User: The target is cell division protein ZapA from Alphaproteobacteria.

Target sequence: MSEVEVAINGRKYQIACDDGQEAHLNRLGEYVDRRVKELVTAVGQVGDSRLLVMVSLMIADELAESSSDSKPSTSEADLSVSSEQLEDRVSEIVDAAAARIEAATAGIAAKAVL

Starting antibody Fv, numbered sequentially along each chain: VH: QVQLVQSGAEVKKPGSSVKVSCKASGGSITNSIVSWVRQAPGQGLEWMGWILLLFDIENYAQKFQGRVIITADESSNTAYMELNSLKSEDTAVYYCAKRENKSERLYSIIFNQQLSIWGQGTMVTVSS VL: DIVLTQTPLSLPVSLGDQASISCRSSQSLADTIFQNDFHWYLQKPGQSPKLLIYKVSNRFSGVPDRFSGSGSGTDFTLKISRVEAEDLGVYFCSQTSGGNRATFGAGTKLELK

Here is the predicted structure of the unmutated complex.
């Protein structure tokens, strides 16, 4: 059992992981942090909770777009490394997230301060 | 096909406030940035601020910080710009504008701000 | 606070002339996040501005192909291959960058000689 420190918008999180997963979690954390910094550049420091919700929706939207362009029944490249055993699960989550994002155009997120 | 219709012209005294409305039809204002831009007579365009109602966030030009309040109401599909402590230099046509957001992804909503849809403008005259 | 400098400020033409308008940015717009979020607008007398060209070179829907945009970094150009009467008005360049804050050039008035 190992730990990785992930920094998101200057806040540090300790995340437990299996031995050998440290580099993968570091790359995921760096990716999320980069996306949050892009959002901050565009909209400002609007609060960590709001920024994390926004980045989560944006990443889910991008995954939903990638899954929709790919055939649902086939293997897809994952975000960074091929890990085909999770592709079907990720595709299901991404499709559900995309549907929620499009439905939430009516404004569930418009007033959310989570 | 999205249209923005603004409230009518106003004449105001220095020190007072004005609130301009911008009603959208043919599409929602919730999932796109609505920007406010003004134009003094014979002058260029000046950005004032924007609102993104989807996430309840707004941003203002530093020049107007503390004097401008931009809001929006989803149920009436209307954005508002209120400018307080009016001065004669605030005499201008005030526009609301947004991008066309048909079938757009969140990235484009946040990062690509070509203003393809403009209201007709609201003349605000500040005189003693 | 990116400043856009348009030249010329007034451009007298005859119908059928080629016209060229320059816009120079005080900072490079090749930022990967906003990726040349640079646009051209036309404002005819008594009307709201209308989008002509978005993201440097893309013609907006309904814009005739006699309009073309080009440029990169700090230098951008709008060209009209053959000026028609409906093209007269004031042209503005615009960019959007940090904070989704827009700035506009001062405008170029395209007018008959």
């Amino acid at each position: 059992m190992s730990e990785v420190e992930v920094a998101i918008n200057g806040r540090k999180y300790q995340i437990a992981c299996d031995d050998g997963q440290e580099a993968h979690l570091n790359r995921l954390g760096e990716y999320v942090d980069r996306r949050v910094k892009e959002l901050v550049t565009a909209v400002g420091q609007v609060g960590d909770s709001r920024l994390l919700v926004m980045v989560s929706l944006m990443i889910a939207d991008e995954l939903a777009e990638s899954s929709s362009d790919s055939k649902p029944s086939t293997s897809e490249a994952d975000l960074s490394v091929s890990s085909e055993q999770l592709e079907d699960r990720v595709s299901e989550i991404v499709d559900a997230a995309a549907a929620r994002i499009e439905a939430a155009t009516a404004g569930i997120a418009a007033k959310a301060v989570l | 096909q999205v249209q923005l219709v603004q409230s009518g012209a106003e004449v105001k005294k220095p020190g007072s406030s004005v609130k301009v409305s911008c009603k959208a039809s043919g599409g929602s204002i919730t999932n796109s940035i609505v920007s406010w831009v003004r134009q003094a007579p014979g002058q260029g365009l000046e950005w004032m601020g924007w609102i993104l109602l989807l996430f309840d966030i707004e941003n203002y030009a530093q020049k107007f910080q503390g004097r401008v309040i931009i809001t929006a109401d989803e149920s009436s599909n209307t954005a508002y710009m209120e400018l307080n402590s009016l001065k004669s230099e605030d005499t201008a046509v005030y526009y609301c504008a947004k991008r066309e957001n048909k079938s757009e992804r969140l990235y484009s909503i946040i990062f690509n701000q070509q203003l393809s849809i403009w209201g007709q403008g609201t003349m605000v005259t500040v005189s003693s | 606070d990116i400043v856009l400098t348009q030249t010329p400020l007034s451009l007298p033409v005859s119908l059928g002339d080629q016209a060229s308008i320059s816009c120079r940015s005080s900072q490079s717009l090749a930022d990967t996040i906003f990726q040349n979020d640079f646009h051209w607008y036309l404002q005819k007398p008594g009307q709201s501005p209308k989008l002509l060209i978005y993201k440097v070179s893309n013609r907006f829907s309904g814009v005739p192909d006699r309009f073309s945009g080009s440029g990169s970094g700090t230098d951008f150009t709008l060209k009209i291959s053959r000026v028609e009467a409906e093209d007269l008005g004031v042209y503005f360049c615009s960019q959007t960058s940090g904070g989704n804050r827009a700035t506009f050039g001062a405008g170029t008035k395209l007018e008959l000689k």

All structures and binding outcomes here are computed predictions, not measurements.

What happens with heavy L54M, D56N and Y107F together?

Model: Predicted binding is about the same, so the starting design stays. In CDR-H2, position 54 still has no steady contact, and N56 keeps the backbone hydrogen bond to target R50. In CDR-H3, Y107 only grazes target R35 and M58, whereas F107 packs against M54, L57 and M58. The pose shifts, though, and heavy L106 and I110 lose packing, which may cancel the gain.

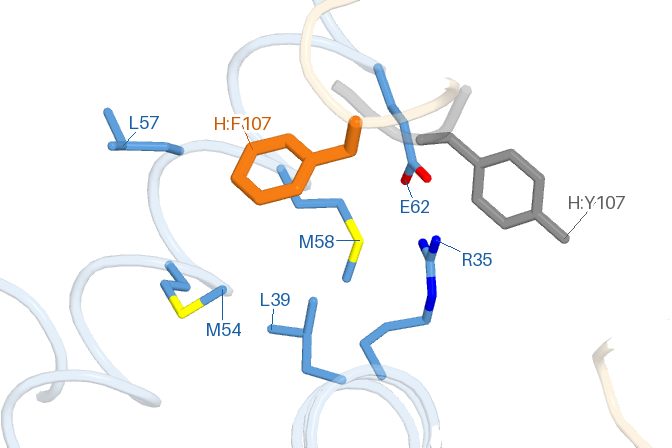
Heavy Y107F near target M54, L57 and M58, with the old side chain gray, the new one orange and the target blue. Dashes in these pictures mark polar contacts in a single prediction; the description keeps to bonds found in a majority of the models.

User: What about heavy F111I in CDR-H3?

Model: Predicted affinity falls. The phenylalanine rests against target E38, L39 and A42, while isoleucine only brushes E38 and A42. The pose moves, and light G99 and N100 lose their backbone hydrogen bonds to target T41 and A42. The broad ring probably fills this helical surface better.

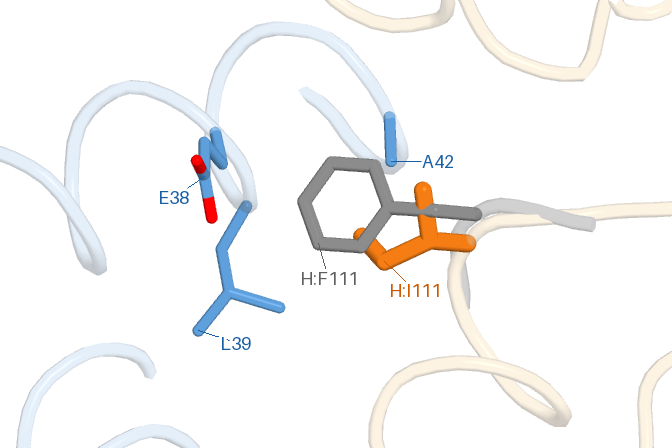
Heavy F111I beside target E38, L39 and A42.

User: And heavy L106N, in the same loop?

Model: Predicted binding is much weaker. Leucine packs against target L57 and D61 and makes a backbone hydrogen bond to D61. With asparagine, no reliable pose emerges. A polar amide is probably a poor partner for the nonpolar surface around L57.

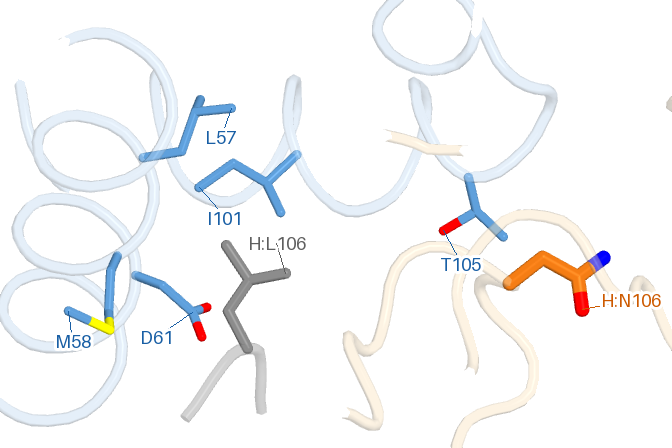
Heavy L106N near target L57, M58 and D61.

User: How does a candidate with heavy I57V, R105Q and Y107F fare?

Model: It is predicted to weaken binding. In CDR-H2, the shorter V57 keeps target V46 and R50 but loses V43. In CDR-H3, neutral Q105 has no steady contact, whereas arginine forms salt bridges with target D61 and E65. F107 packs on target M58. Losing the charge pairing is a plausible cause, but these replacements are not separated.

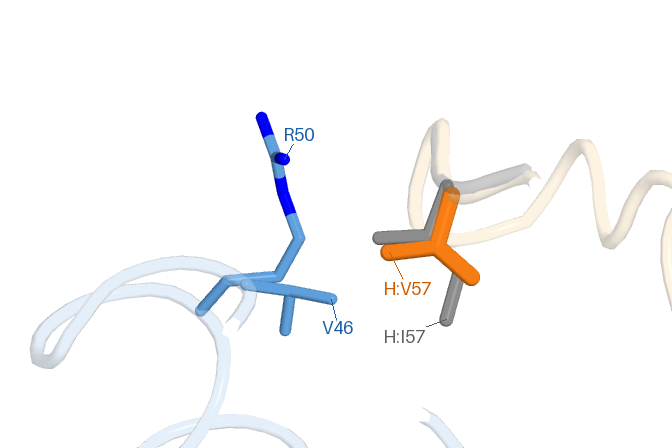
Heavy I57V beside target V46 and R50.

User: What does heavy F55V do in CDR-H2?

Model: The modelled interface deteriorates sharply. Phenylalanine spans target M54 and L57. In a shifted pose, valine keeps M54 and adds a backbone hydrogen bond to target R50, but loses L57. Being hydrophobic seems insufficient here without the ring's reach.

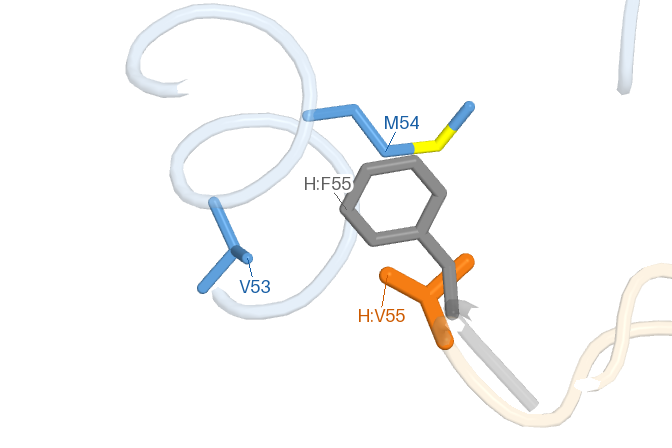
Heavy F55V near target V53 and M54.

User: Suppose heavy F55T is combined with light I33V and F34W in CDR-L1?

Model: Predicted affinity drops steeply, and the candidate has no dependable pose. Originally, heavy F55 covers target M54 and L57, light I33 meets E38 and T41, and light F34 meets T41 and A42. A small, polar threonine may repeat valine's problem, though the light replacements could also contribute.

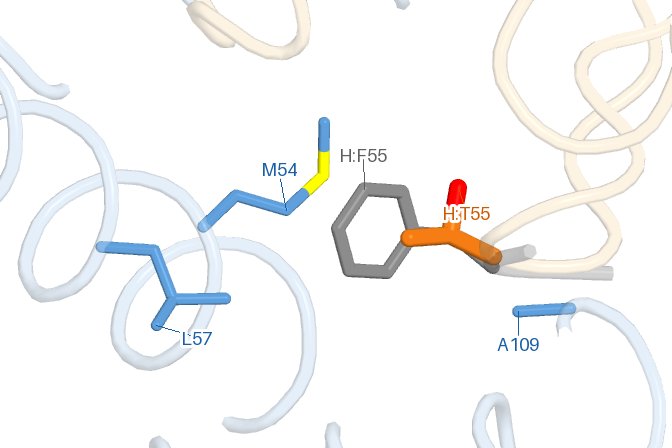
Heavy F55T near target M54 and L57.

User: What about heavy L54M alone?

Model: Predicted binding is essentially unchanged, so the starting design remains the best design so far. Leucine has no steady target contact, and methionine only skims target I101. This CDR-H2 position appears peripheral.

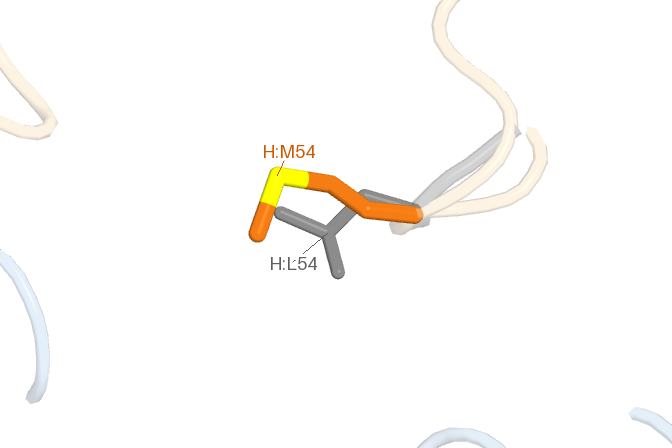
Heavy L54M, with no target residue close enough to be drawn.

User: How about light I33P, N36D and G98D?

Model: Predicted binding is stronger, and this becomes the best design so far. In CDR-L1, P33 keeps target T41 but gives up E38, which light F34 picks up. Position 36 has no steady contact either way, and position 98 in CDR-L3 still only grazes T41.

Elsewhere, heavy R105 adds a hydrogen bond to the target D61 backbone and heavy F111 reaches M58, while light G99 and N100 lose their backbone-to-backbone bonds. Proline may stiffen its loop, but no single replacement can take the credit.

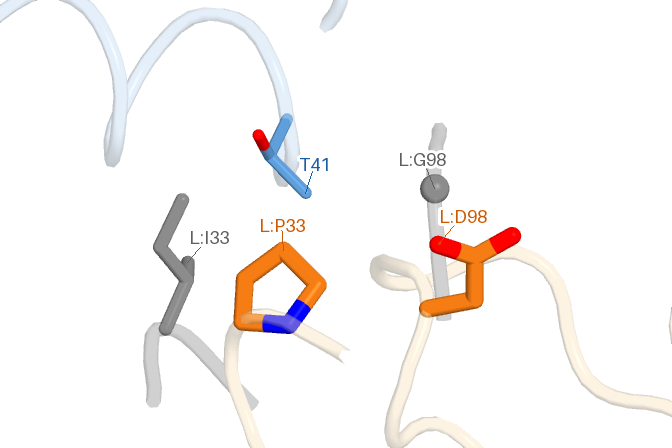
Light I33P and G98D near target T41.

User: On that design, what does light T96V do in CDR-L3?

Model: The modelled interface improves, so V96 is carried forward too. Neither threonine nor valine steadily touches the target, which suggests an indirect effect, perhaps on loop shape. Heavy Y107 gains a hydrogen bond to target E38, light G99 regains its backbone bond with T41, and light P33 moves from T41 to E38. Some heavy-chain packing on target M54 and M58 is lost.

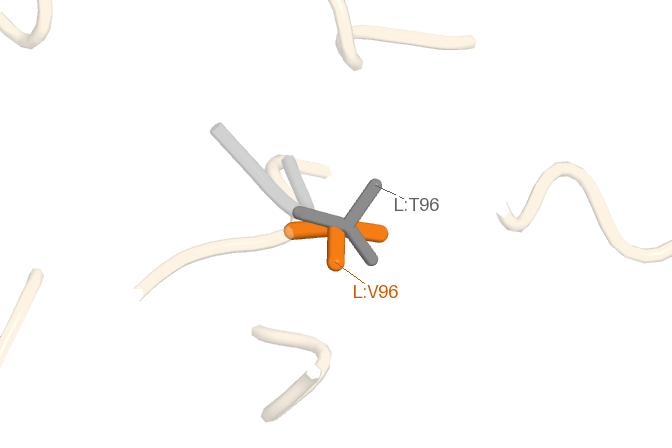
Light T96V, with no target residue close enough to be drawn.

User: And heavy I110P in CDR-H3?

Model: This replacement is predicted to weaken binding. Isoleucine packs against target L39, while proline makes no steady contact. The pose shifts, and heavy F55 and L106 both lose target L57, although heavy Y107 moves onto it. Proline probably removes useful hydrophobic reach and constrains the loop unfavorably.

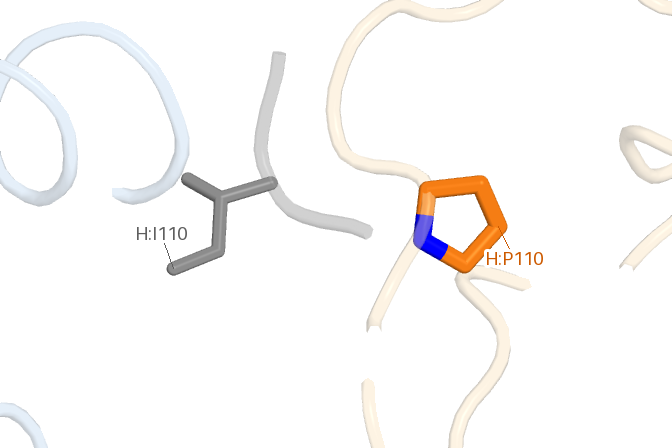
Heavy I110P, with no target residue close enough to be drawn.

User: What comes of heavy S103T with light L29Q and N100L?

Model: Predicted affinity falls. Heavy 103 in CDR-H3 and light 29 in CDR-L1 have no steady target contact before or after. In CDR-L3, L100 keeps asparagine's packing and backbone hydrogen bond with target A42. The contacts do not explain the decline.

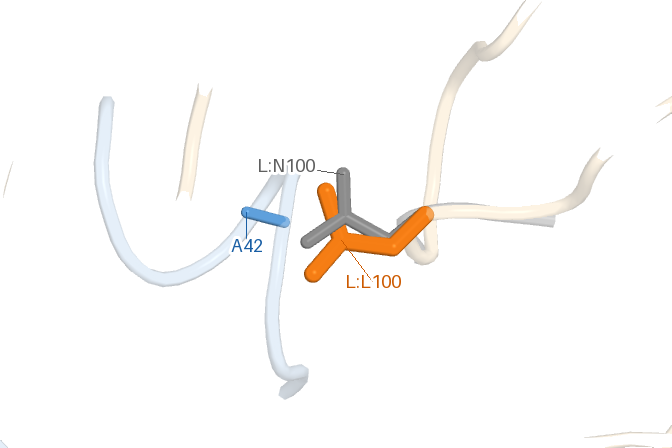
Light N100L beside target A42.

User: What if heavy S103T and light N100L come with heavy S108D instead?

Model: Again, predicted binding is weaker. Heavy 103 and 108 make no steady contact, and light L100 still holds target A42. However, heavy R105 loses its salt bridge to target D61, and heavy I110 loses L39. An added negative charge in CDR-H3 may be unwelcome near this acidic surface, but the two replacements shared with the previous candidate could equally be responsible.

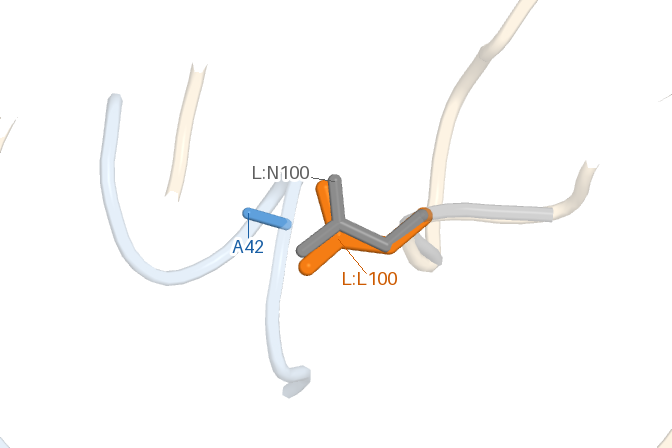
Light N100L next to target A42.

User: How does heavy F55H fare?

Model: The modelled interface deteriorates. Like valine, histidine keeps target M54 and gains a backbone hydrogen bond to R50, but loses L57. Its ring is smaller and more polar than phenylalanine's, which supports the idea that this position needs a large nonpolar group.

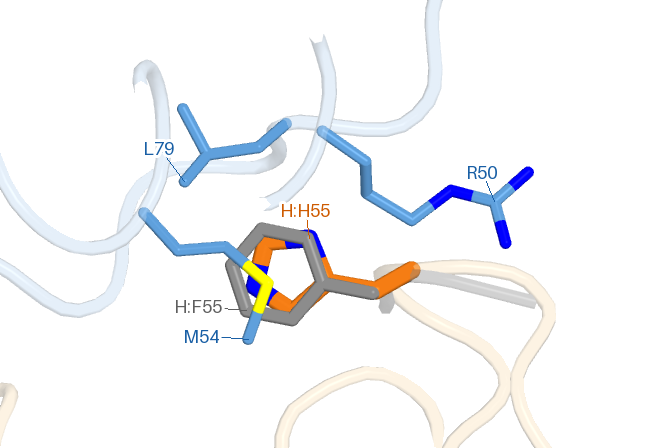
Heavy F55H near target R50 and M54.

User: What about heavy E104G in CDR-H3?

Model: Predicted affinity holds about level, and the replacement is not kept. Glutamate only brushes target D61, and glycine, in a shifted pose, only brushes target L86. This side chain seems to contribute little.

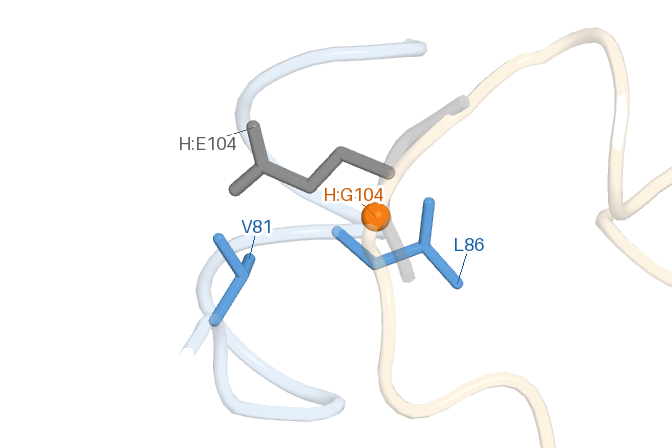
Heavy E104G near target V81 and L86.

User: And heavy I57E and I110Q with light N100D?

Model: Predicted binding is far weaker, with no trustworthy pose. Heavy I57 normally packs on target V43, V46 and R50, heavy I110 on L39, and light N100 on A42. Putting charged or polar groups against these largely nonpolar surfaces is probably costly, since they must shed water, though each one's share is unknown.

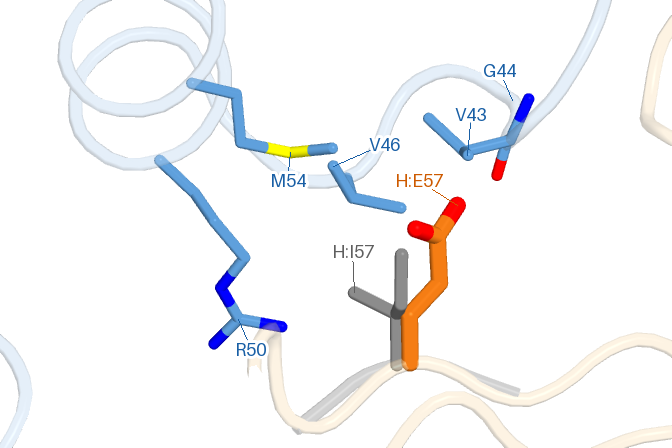
Heavy I57E near target V43, V46 and R50.

User: What happens with heavy W50N, E104Y and R105Y?

Model: Predicted affinity falls sharply. In CDR-H2, N50 loses tryptophan's packing on target V43. Y104, like glutamate, hardly reaches target D61. Y105 lies against D61 and E65 but cannot form arginine's salt bridges. The pose also shifts, and light N100 loses target A42. Both the lost tryptophan and the lost charge could matter.

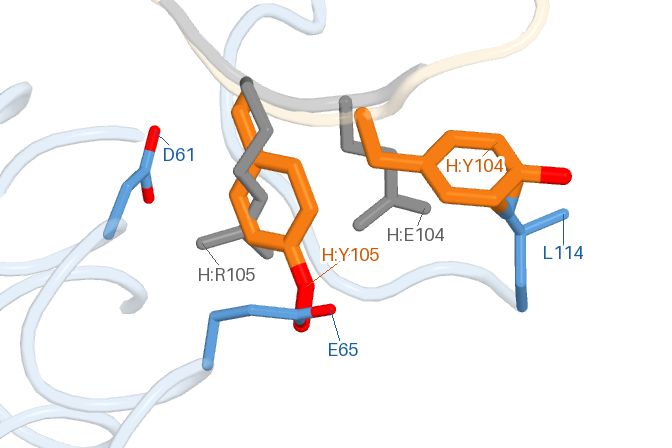
Heavy R105Y and E104Y near target D61 and E65.

User: Which design is best overall, and what does this target want?

Model: The best design carries light I33P, N36D, T96V and G98D with the original heavy chain. Its predicted binding is stronger than the starting design's, and its modelled interface is moderately confident.

Final sequence: VH: QVQLVQSGAEVKKPGSSVKVSCKASGGSITNSIVSWVRQAPGQGLEWMGWILLLFDIENYAQKFQGRVIITADESSNTAYMELNSLKSEDTAVYYCAKRENKSERLYSIIFNQQLSIWGQGTMVTVSS VL: DIVLTQTPLSLPVSLGDQASISCRSSQSLADTPFQDDFHWYLQKPGQSPKLLIYKVSNRFSGVPDRFSGSGSGTDFTLKISRVEAEDLGVYFCSQVSDGNRATFGAGTKLELK

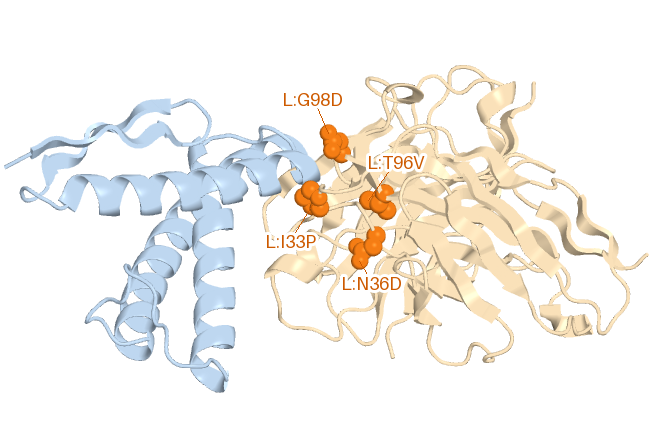
The whole final complex, with the target pale blue, the binder pale orange and the side chains that differ from the start as orange spheres.

The predictions favor substantial hydrophobic side chains against the target's helices. The clearest cases, each changed alone, are heavy F55 on target M54 and L57, heavy L106 on L57 and M58, heavy I110 on L39, and heavy F111 on E38, L39 and A42.

They also favor keeping heavy W50 and I57 around target V43, and the positive heavy R105 against D61 and E65, though that evidence comes from combined replacements. In the final model, heavy Y107 hydrogen-bonds to target E38, light P33 and F34 cover E38, T41 and A42, and light G99 and N100 pair with the backbone of T41 and A42.

The predicted gains come from the light-chain loops, including a valine at 96 that has no steady target contact. Heavy 54 and 104 tolerate the single replacements tried. The predictions argue against shrinking the heavy-chain aromatics, making the hydrophobic contacts polar, putting proline at heavy 110, or removing the charge at heavy 105.